Nanobody edits against a Sel1 repeat protein from Persicobacter

What is the target? It is a Sel1 repeat family protein from Persicobacter, and the chain used here may be only one domain of it. Sel1 repeats are short helical units that stack side by side.

Target sequence: MALQWNVYALKDQQATISKAQQAFVQQQYEDCLQLSQQALSEGDNDEAQLLEGLSYWYLGKKKSAEKSLKKAEKMGNLKACQILKSWKQ

Where does the binder sit? It covers a mostly helical surface that mixes greasy and polar groups. Target Phe24, Val25, Leu54, Trp57, Tyr58 and Ile83 supply most of the greasy area, while Gln27, Tyr29, Lys79 and Ser86 add polar character. No laboratory binding measurements stand behind anything here: the structures and the outcomes alike are computed.

What is the starting binder? It is a nanobody, a single antibody domain that makes contact mainly through three loops, CDR1, CDR2 and CDR3. Residues are numbered sequentially along each chain.

Starting binder sequence: QVQLQESGGGLVQAGGSLRLSCAASGTDSEIVRMGWYRQAPGKEREFVATIIFFGLTFYADSVKGRFTISRDNAKNTVYLQMNSLKPEDTAVYYCAVLLKSDGQKTYWGQGTQVTVSS

In silico complex, binder last:
């Protein structure tokens, strides 16, 4: 049960992140936000955290975007780091 | 008022290359997303590539390694370098841009035809 649950959780998160990225590239930012948050509820992931931040930004929620991108940066996401660095200038 | 001018389409043999350009004019607002989408006859428009802040890029799996998106911020122009073209790449290619002033509105070009013969 625990080993199968962990395998299902990892597969579920990867599938959810893939769907979030699909929503993002299709400019469906509300869907991307919801899917990113669903993926994060399944465990930490820097890509999901990046997608959450990007979705917030395109939805006009700048404070939430910055918070999410800072979390992604702390997880080692280089793209989030580059975005945050550009905003300080 | 935003106007998008696509160019660079045409007829090419499989294995060949084309470079698409899309110049945006008629706005002083910052362009915060530029991208390319394509539509083949009888199919829905599909994502090809997008470029956002500082060269962060996303590609459809079908074009990774063959297509490269880039932008020239001074000219408000996005480019799509398409290498190793396949007949499956045949479609009308549309430029899309998103302005900072209205994050919910995407502007679309009129499209440029790409035809790849076998």
């Amino acid at each position: 049960m625990a080993l199968q649950w962990n395998v299902y959780a990892l597969k579920d998160q990867q599938a959810t992140i893939s769907k979030a990225q699909q929503a993002f590239v299709q400019q469906q930012y509300e869907d991307c936000l919801q899917l990113s948050q669903q993926a994060l509820s399944e465990g930490d992931n820097d890509e999901a955290q990046l997608l959450e931040g990007l979705s917030y930004w395109y939805l006009g929620k700048k404070k939430s975007a910055e918070k999410s991108l800072k979390k992604a940066e702390k997880m080692g996401n280089l793209k989030a780091c580059q975005i945050l660095k550009s905003w300080k200038q | 008022q935003v106007q998008l001018q696509e160019s660079g389409g045409g007829l090419v043999q499989a294995g060949g290359s084309l470079r698409l350009s899309c110049a945006a004019s008629g706005t002083d607002s910052e362009i915060v997303r530029m991208g390319w989408y394509r539509q083949a006859p009888g199919k829905e428009r599909e994502f090809v590539a997008t470029i956002i802040f500082f060269g962060l890029t996303f590609y459809a799996d079908s074009v990774k390694g063959r297509f490269t998106i880039s932008r020239d911020n001074a000219k408000n122009t996005v480019y799509l370098q398409m290498n190793s073209l396949k007949p499956e790449d045949t479609a009308v290619y549309y430029c899309a841009v998103l302005l900072k002033s209205d994050g919910q509105k995407t502007y679309w070009g009129q499209g440029t035809q790409v035809t790849v013969s076998s």

In the starting model, binder Arg33 in CDR1 hydrogen-bonds to the backbone of target Phe24 and Val25 and to Tyr29. CDR2 lays Ile52, Phe53, Phe54, Leu56 and Phe58 over the greasy area. In CDR3, Leu98 touches target Tyr58 and Thr106 hydrogen-bonds to target Gln27. Each step below edits the reference, meaning the best design so far.

Step 1: how does the starting design respond to Phe53Tyr, in CDR2?

Result: It ranks about level with the reference, which stays unchanged. Phe53 touches target Leu54, Trp57, Tyr58 and Ile83; Tyr53 keeps only Trp57. Both side chains are aromatic, which may be why the lost contacts cost so little.

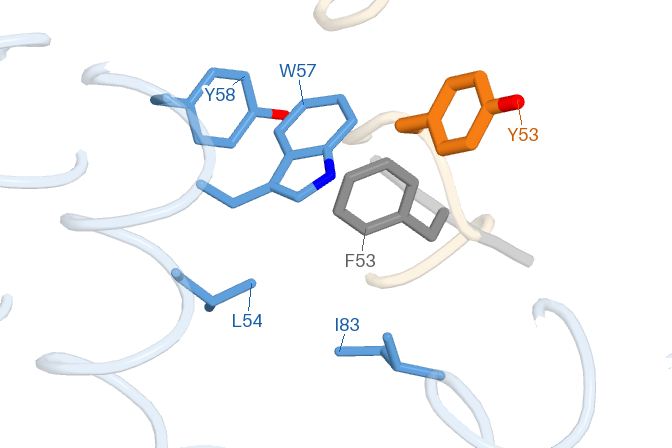
Binder Phe53Tyr in close-up, with the old side chain gray, the new one orange and target residues Leu54, Trp57, Tyr58 and Ile83 blue. Throughout, dashed lines are the polar contacts of just the one model drawn; the text goes by what most predictions agree on, which may be fewer bonds.

Step 2: what does Ile52Trp do, also in CDR2?

Result: The edited design ranks far lower, and the reference stands. Ile52 rests against target Leu54. With Trp52 the model no longer settles on a trustworthy placement, so its contacts cannot be read. The likely problem is size, since Trp is much bulkier than Ile.

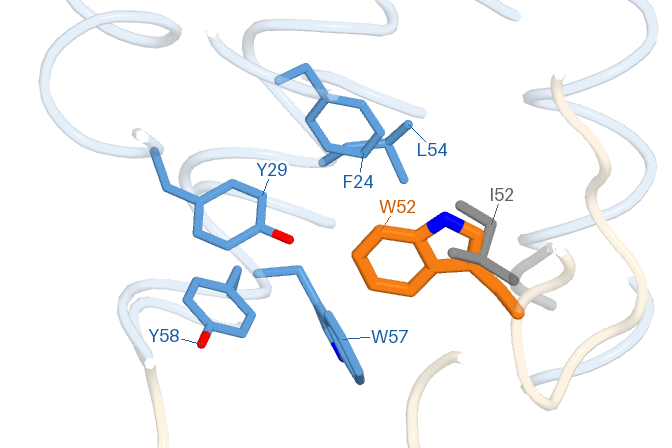
Binder Ile52Trp in close-up, with target residues Phe24, Tyr29, Leu54, Trp57 and Tyr58.

Step 3: what follows from Leu56Val, further along CDR2?

Result: This one ranks higher and becomes the new reference. Val56 touches the same target residues as Leu56 did, Lys79 and Ile83. Elsewhere, the backbone of binder Phe54 gains a hydrogen bond to target Gln82. Perhaps the smaller side chain lets the loop settle closer, though the contacts only hint at this.

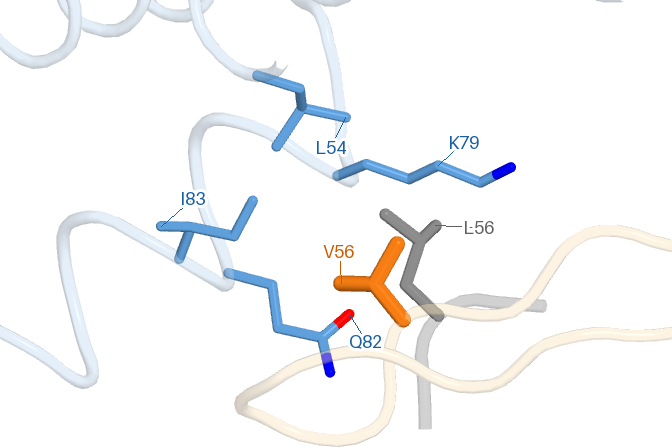
Binder Leu56Val in close-up, with target residues Leu54, Lys79, Gln82 and Ile83.

Step 4: what do Arg33Asn in CDR1 and Ile52Met in CDR2 do together?

Result: Far lower is where the pair ranks, so neither edit is kept. Asn33 bonds to target Tyr29 and Tyr58 but loses Arg33's hydrogen bonds to the backbone of Phe24 and Val25. Met52 still touches target Leu54 and adds Tyr58. Binder Val32 and Tyr37 also lose hydrogen bonds, to target Tyr58 and Gln27. Asn is shorter than Arg, which may explain the lost reach, but the two edits cannot be separated here.

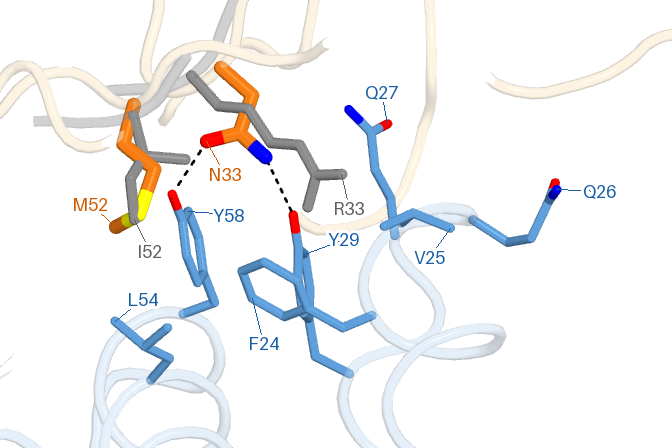
Binder Arg33Asn and Ile52Met in close-up, with target residues Phe24, Val25, Gln26, Gln27, Tyr29, Leu54 and Tyr58.

Step 5: how does Phe53Pro fare at the CDR2 position already tried as Tyr?

Result: It ranks lower, and the reference is unchanged. In the reference, Phe53 touches target Leu54, Trp57, Tyr58, Ile83 and Trp87; Pro53 keeps only Trp57. Tyr53 also kept only Trp57 yet ranked level, so the missing aromatic ring is a plausible reason.

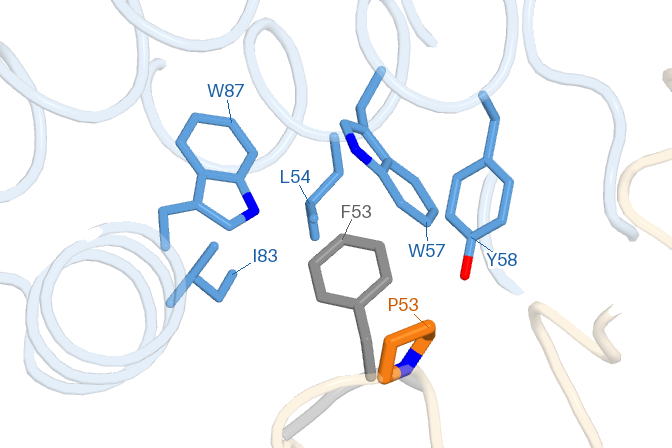
Binder Phe53Pro in close-up, with target residues Leu54, Trp57, Tyr58, Ile83 and Trp87.

Step 6: what does Phe58Tyr do, near the end of CDR2?

Result: The design with Tyr58 ranks lower and is set aside. Phe58 touches target Phe24 and Leu54. Tyr58 holds both and adds Gln21, so the contacts do not explain the drop.

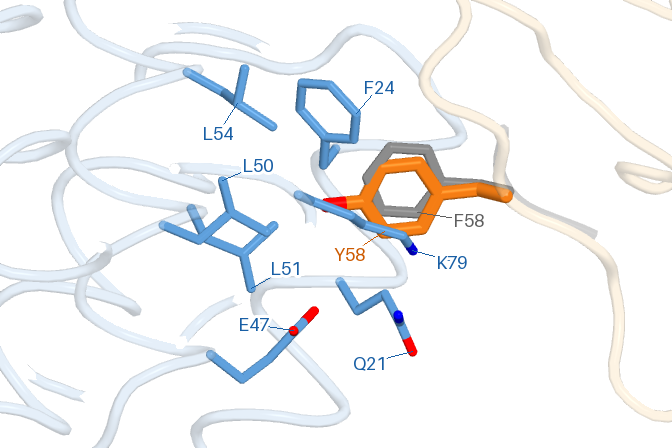
Binder Phe58Tyr in close-up, with target residues Gln21, Phe24, Glu47, Leu50, Leu51, Leu54 and Lys79.

Step 7: what happens when Phe53Leu and Phe54Ile, neighbors in CDR2, are made together?

Result: Together they rank lower, leaving the reference in place. Leu53 keeps target Trp57 and Ile83 but loses Leu54, Tyr58 and Trp87. Ile54 touches Gln82 and Ser86, while the backbone hydrogen bond to Gln82 and the contacts with Ile83 and Trp87 disappear. Binder Lys100 also comes near target Lys62, a like charge. Losing two aromatic rings probably weakens the greasy contact, but the shares of each edit are unknown.

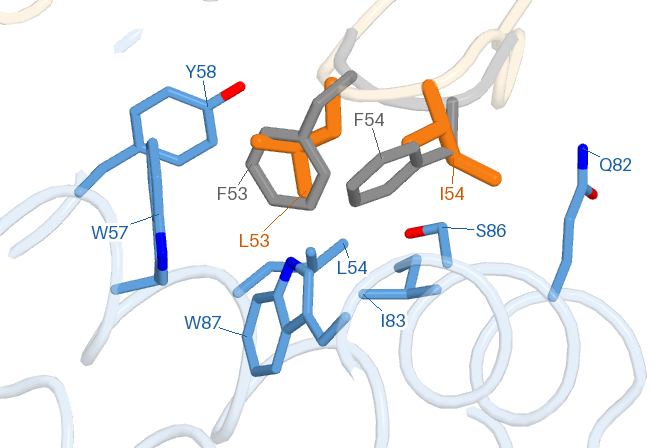
Binder Phe53Leu and Phe54Ile in close-up, with target residues Leu54, Trp57, Tyr58, Gln82, Ile83, Ser86 and Trp87.

Step 8: what do Arg33Ile in CDR1 and Phe54Gly in CDR2 do as a pair?

Result: The pair ranks lower and is not carried forward. Ile33 still touches target Tyr58 but has none of Arg33's hydrogen bonds to Phe24, Val25 and Tyr29, as expected of a side chain with no polar group. Gly54 makes only faint contact with Gln82 and Ser86. Binder Val32 loses its backbone bond to target Tyr58 as well. Which edit matters more is not clear from this pair.

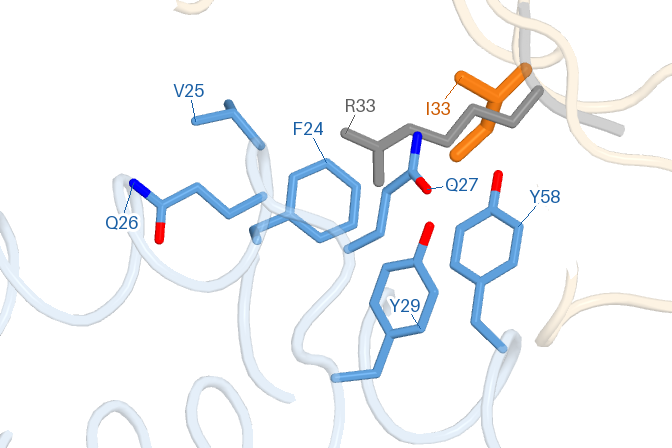
Binder Arg33Ile, from the design that also carries Phe54Gly, in close-up with target residues Phe24, Val25, Gln26, Gln27, Tyr29 and Tyr58.

Step 9: and Arg33Ile alone?

Result: Alone, it ranks far lower, and Arg33 stays in the reference. The model finds no dependable placement, so there are no contacts to compare. Ile cannot replace the hydrogen bonds of Arg33, a likely part of the cause. Why the single edit falls further than the pair is not explained.

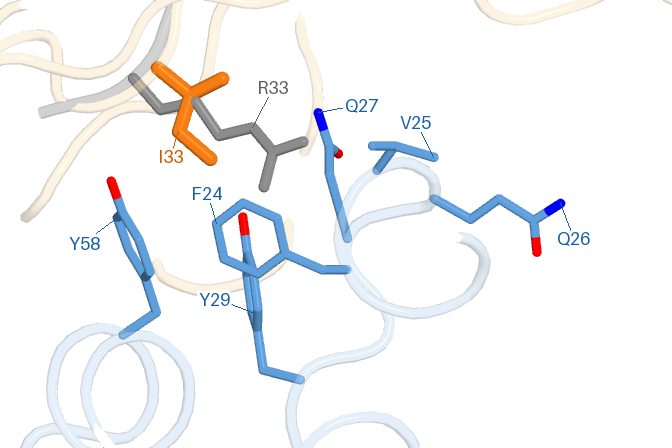
Binder Arg33Ile as a single edit in close-up, with target residues Phe24, Val25, Gln26, Gln27, Tyr29 and Tyr58.

Step 10: how does Phe54Tyr compare, in CDR2?

Result: It ranks about level, so the reference does not move. Tyr54 keeps the backbone hydrogen bond to target Gln82 and the contacts with Ile83, Ser86 and Trp87, and adds a hydrogen bond to Trp87. The similar aromatic shape fits the similar rank; the extra bond brings no clear predicted gain.

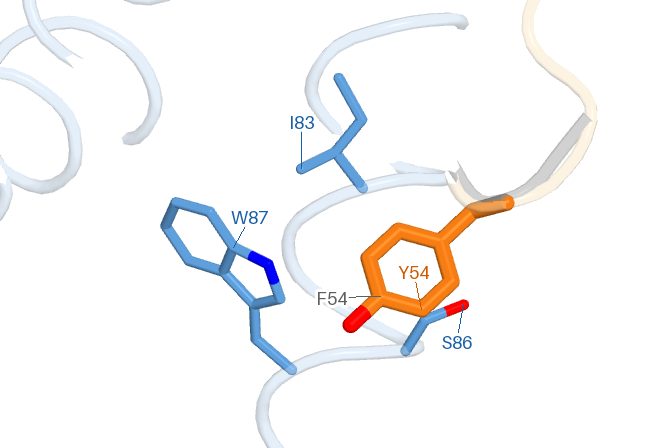
Binder Phe54Tyr in close-up, with target residues Ile83, Ser86 and Trp87.

Step 11: what does Leu98Gln do, in CDR3?

Result: Ranking higher, this design becomes the new reference. Leu98 touches target Tyr58. Gln98 gives that up, and instead touches and hydrogen-bonds to Gln27 and Tyr29. A polar side chain plausibly suits these polar neighbors better than a greasy one.

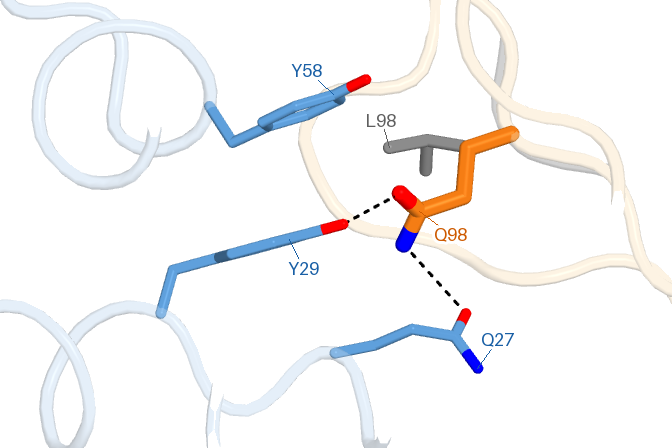
Binder Leu98Gln in close-up, with target residues Gln27, Tyr29 and Tyr58.

Step 12: does Phe58Tyr behave differently now that Gln98 is in place?

Result: No, it again ranks lower, and Phe58 remains. Tyr58 keeps target Phe24 and Lys79, gains Gln21 and loses Leu54. Swapping a greasy neighbor for a polar one may count against it, though the earlier try lost rank without losing Leu54.

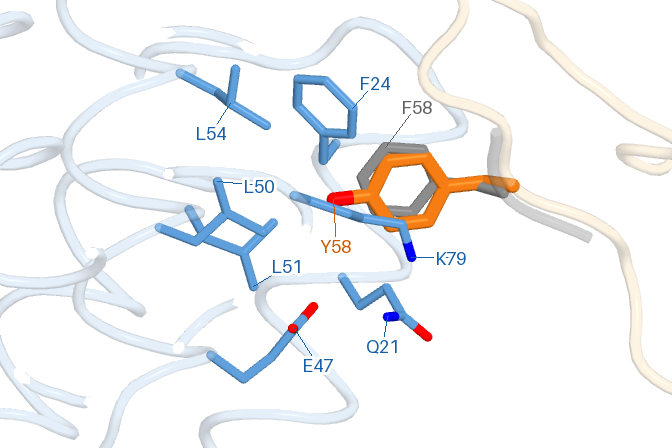
Binder Phe58Tyr, on the reference with Gln98, in close-up with target residues Gln21, Phe24, Glu47, Leu50, Leu51, Leu54 and Lys79.

Step 13: what comes of Phe58Trp in CDR2 with Thr106Ile in CDR3?

Result: This pair ranks lower, and the reference holds. Trp58 keeps target Phe24, Leu54 and Lys79 and adds Val25. Ile106 still touches Gln27 but cannot hydrogen-bond to it through its side chain as Thr106 does, and binder Gln98 loses its bond to Gln27 too. Lost polar contact may be the cause, but the edits were not tested apart.

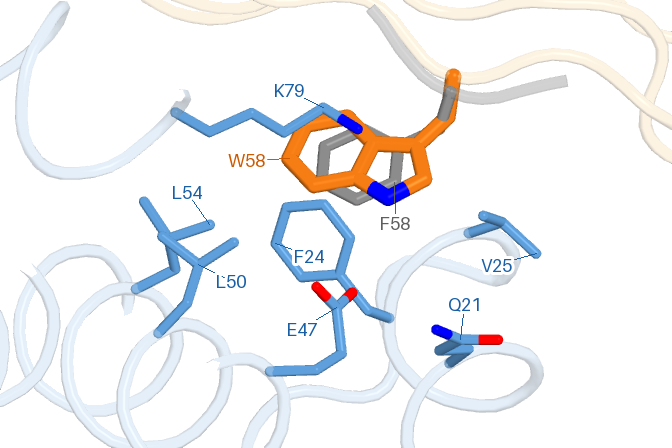
Binder Phe58Trp, from the design that also carries Thr106Ile, in close-up with target residues Gln21, Phe24, Val25, Glu47, Leu50, Leu54 and Lys79.

Step 14: what does Lys100Arg change, in CDR3?

Result: Its rank is about level, and Lys100 is retained. Lys100 has no steady contact with the target, whereas Arg100 touches Trp57. The positive charge is the same in both, and the added contact brings no clear predicted benefit.

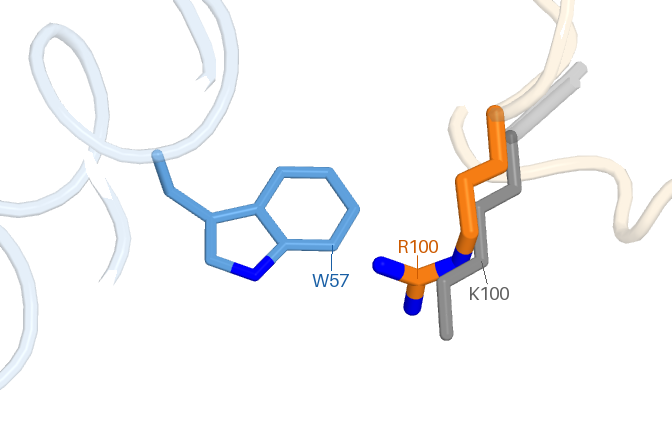
Binder Lys100Arg in close-up, with target residue Trp57.

Step 15: how does Phe54Leu do, in CDR2?

Result: Leu54 ranks lower, so the reference keeps Phe54. Every listed contact survives: the backbone hydrogen bond to target Gln82 and the touches on Ile83, Ser86 and Trp87. The contacts therefore do not explain the drop.

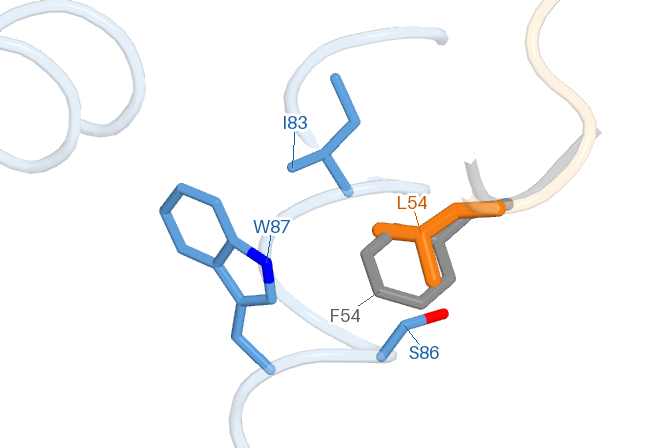
Binder Phe54Leu in close-up, with target residues Ile83, Ser86 and Trp87.

Step 16: what do Phe54Gly and Phe58Tyr, both in CDR2, do together?

Result: The double edit ranks higher and is the new reference. Gly54 gives up the contacts with target Ile83 and Trp87, but its backbone bonds to both Gln82 and Ser86. Tyr58 touches Gln21, Phe24 and Val25, no longer Leu54 or Lys79. Binder Lys100 now reaches Trp57 and Gln104 reaches Leu59, while Phe53 loses Leu54. Tyr58 alone ranked lower on this same reference, so the gain depends on having Gly54 as well; perhaps the small Gly gives the loop room to shift. Gly54 alone is untested.

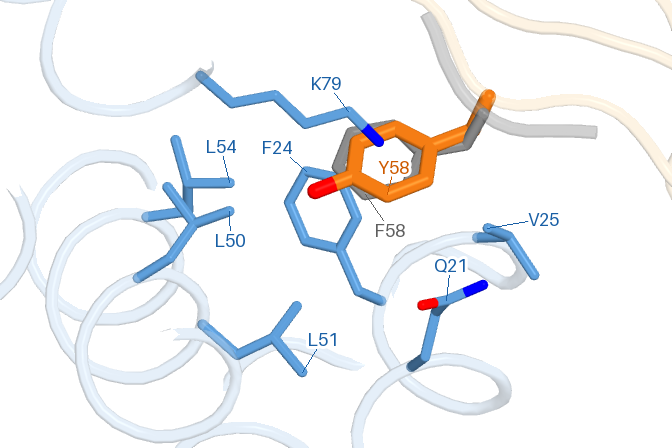
Binder Phe58Tyr, from the design that also carries Phe54Gly, in close-up with target residues Gln21, Phe24, Val25, Leu50, Leu51, Leu54 and Lys79.

Step 17: what do Val32Thr in CDR1 and Gly54Tyr in CDR2 do to this reference?

Result: They rank far lower together, and the reference stays. Thr32 keeps target Trp57 and the backbone bond to Tyr58 but no longer packs against Tyr58. Tyr54 regains Ile83 and Trp87 and loses the backbone bond to Ser86. Binder Lys100 and Gln104 lose Trp57 and Leu59. A large side chain at 54 may disturb the arrangement that came with Gly54, but Thr32 could share the blame.

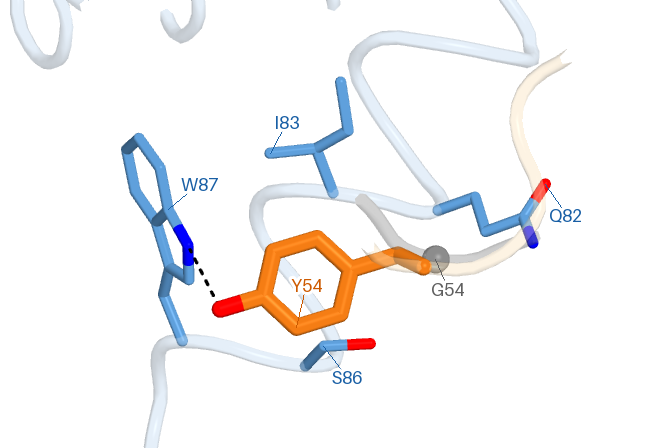
Binder Gly54Tyr, from the design that also carries Val32Thr, in close-up with target residues Gln82, Ile83, Ser86 and Trp87.

Which design ends up best? It is the one from step 16, carrying Phe54Gly, Leu56Val, Phe58Tyr and Leu98Gln, and it is predicted to rank far higher than the start.

Final binder sequence: QVQLQESGGGLVQAGGSLRLSCAASGTDSEIVRMGWYRQAPGKEREFVATIIFGGVTYYADSVKGRFTISRDNAKNTVYLQMNSLKPEDTAVYYCAVQLKSDGQKTYWGQGTQVTVSS

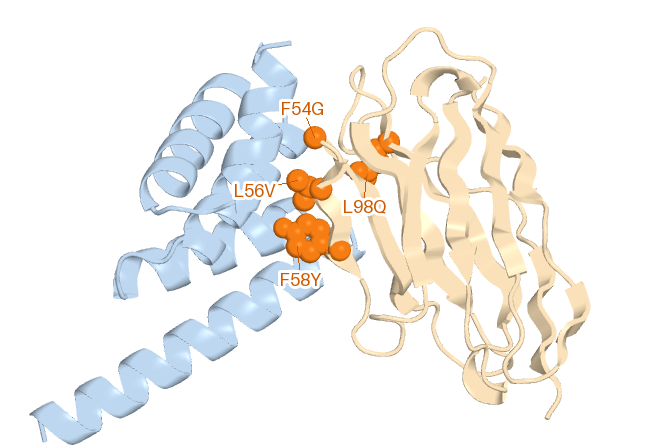
The whole final complex, with the target pale blue, the binder pale orange and the side chains that differ from the start shown as orange spheres.

What does this target want from a binder? The predictions favor Arg at 33, hydrogen-bonding to target Phe24, Val25 and Tyr29; Ile there is strongly disfavored, and Asn fell too, though alongside Met52. They favor an aromatic side chain at 53 against Trp57, and Ile at 52 rather than bulky Trp. Val is preferred to Leu at 56, and polar Gln to Leu at 98, beside Gln27 and Tyr29.

Positions 54 and 58 should be chosen together: Phe54 goes better with Phe58 than with Tyr58, and Tyr58 pays off only alongside Gly54. Lys and Arg are interchangeable at 100. Keeping Val32 and Thr106 looks prudent, but their replacements were tried only in pairs. The main things to avoid are losing the hydrogen bonds of Arg33, crowding position 52 and removing the aromatic ring at 53.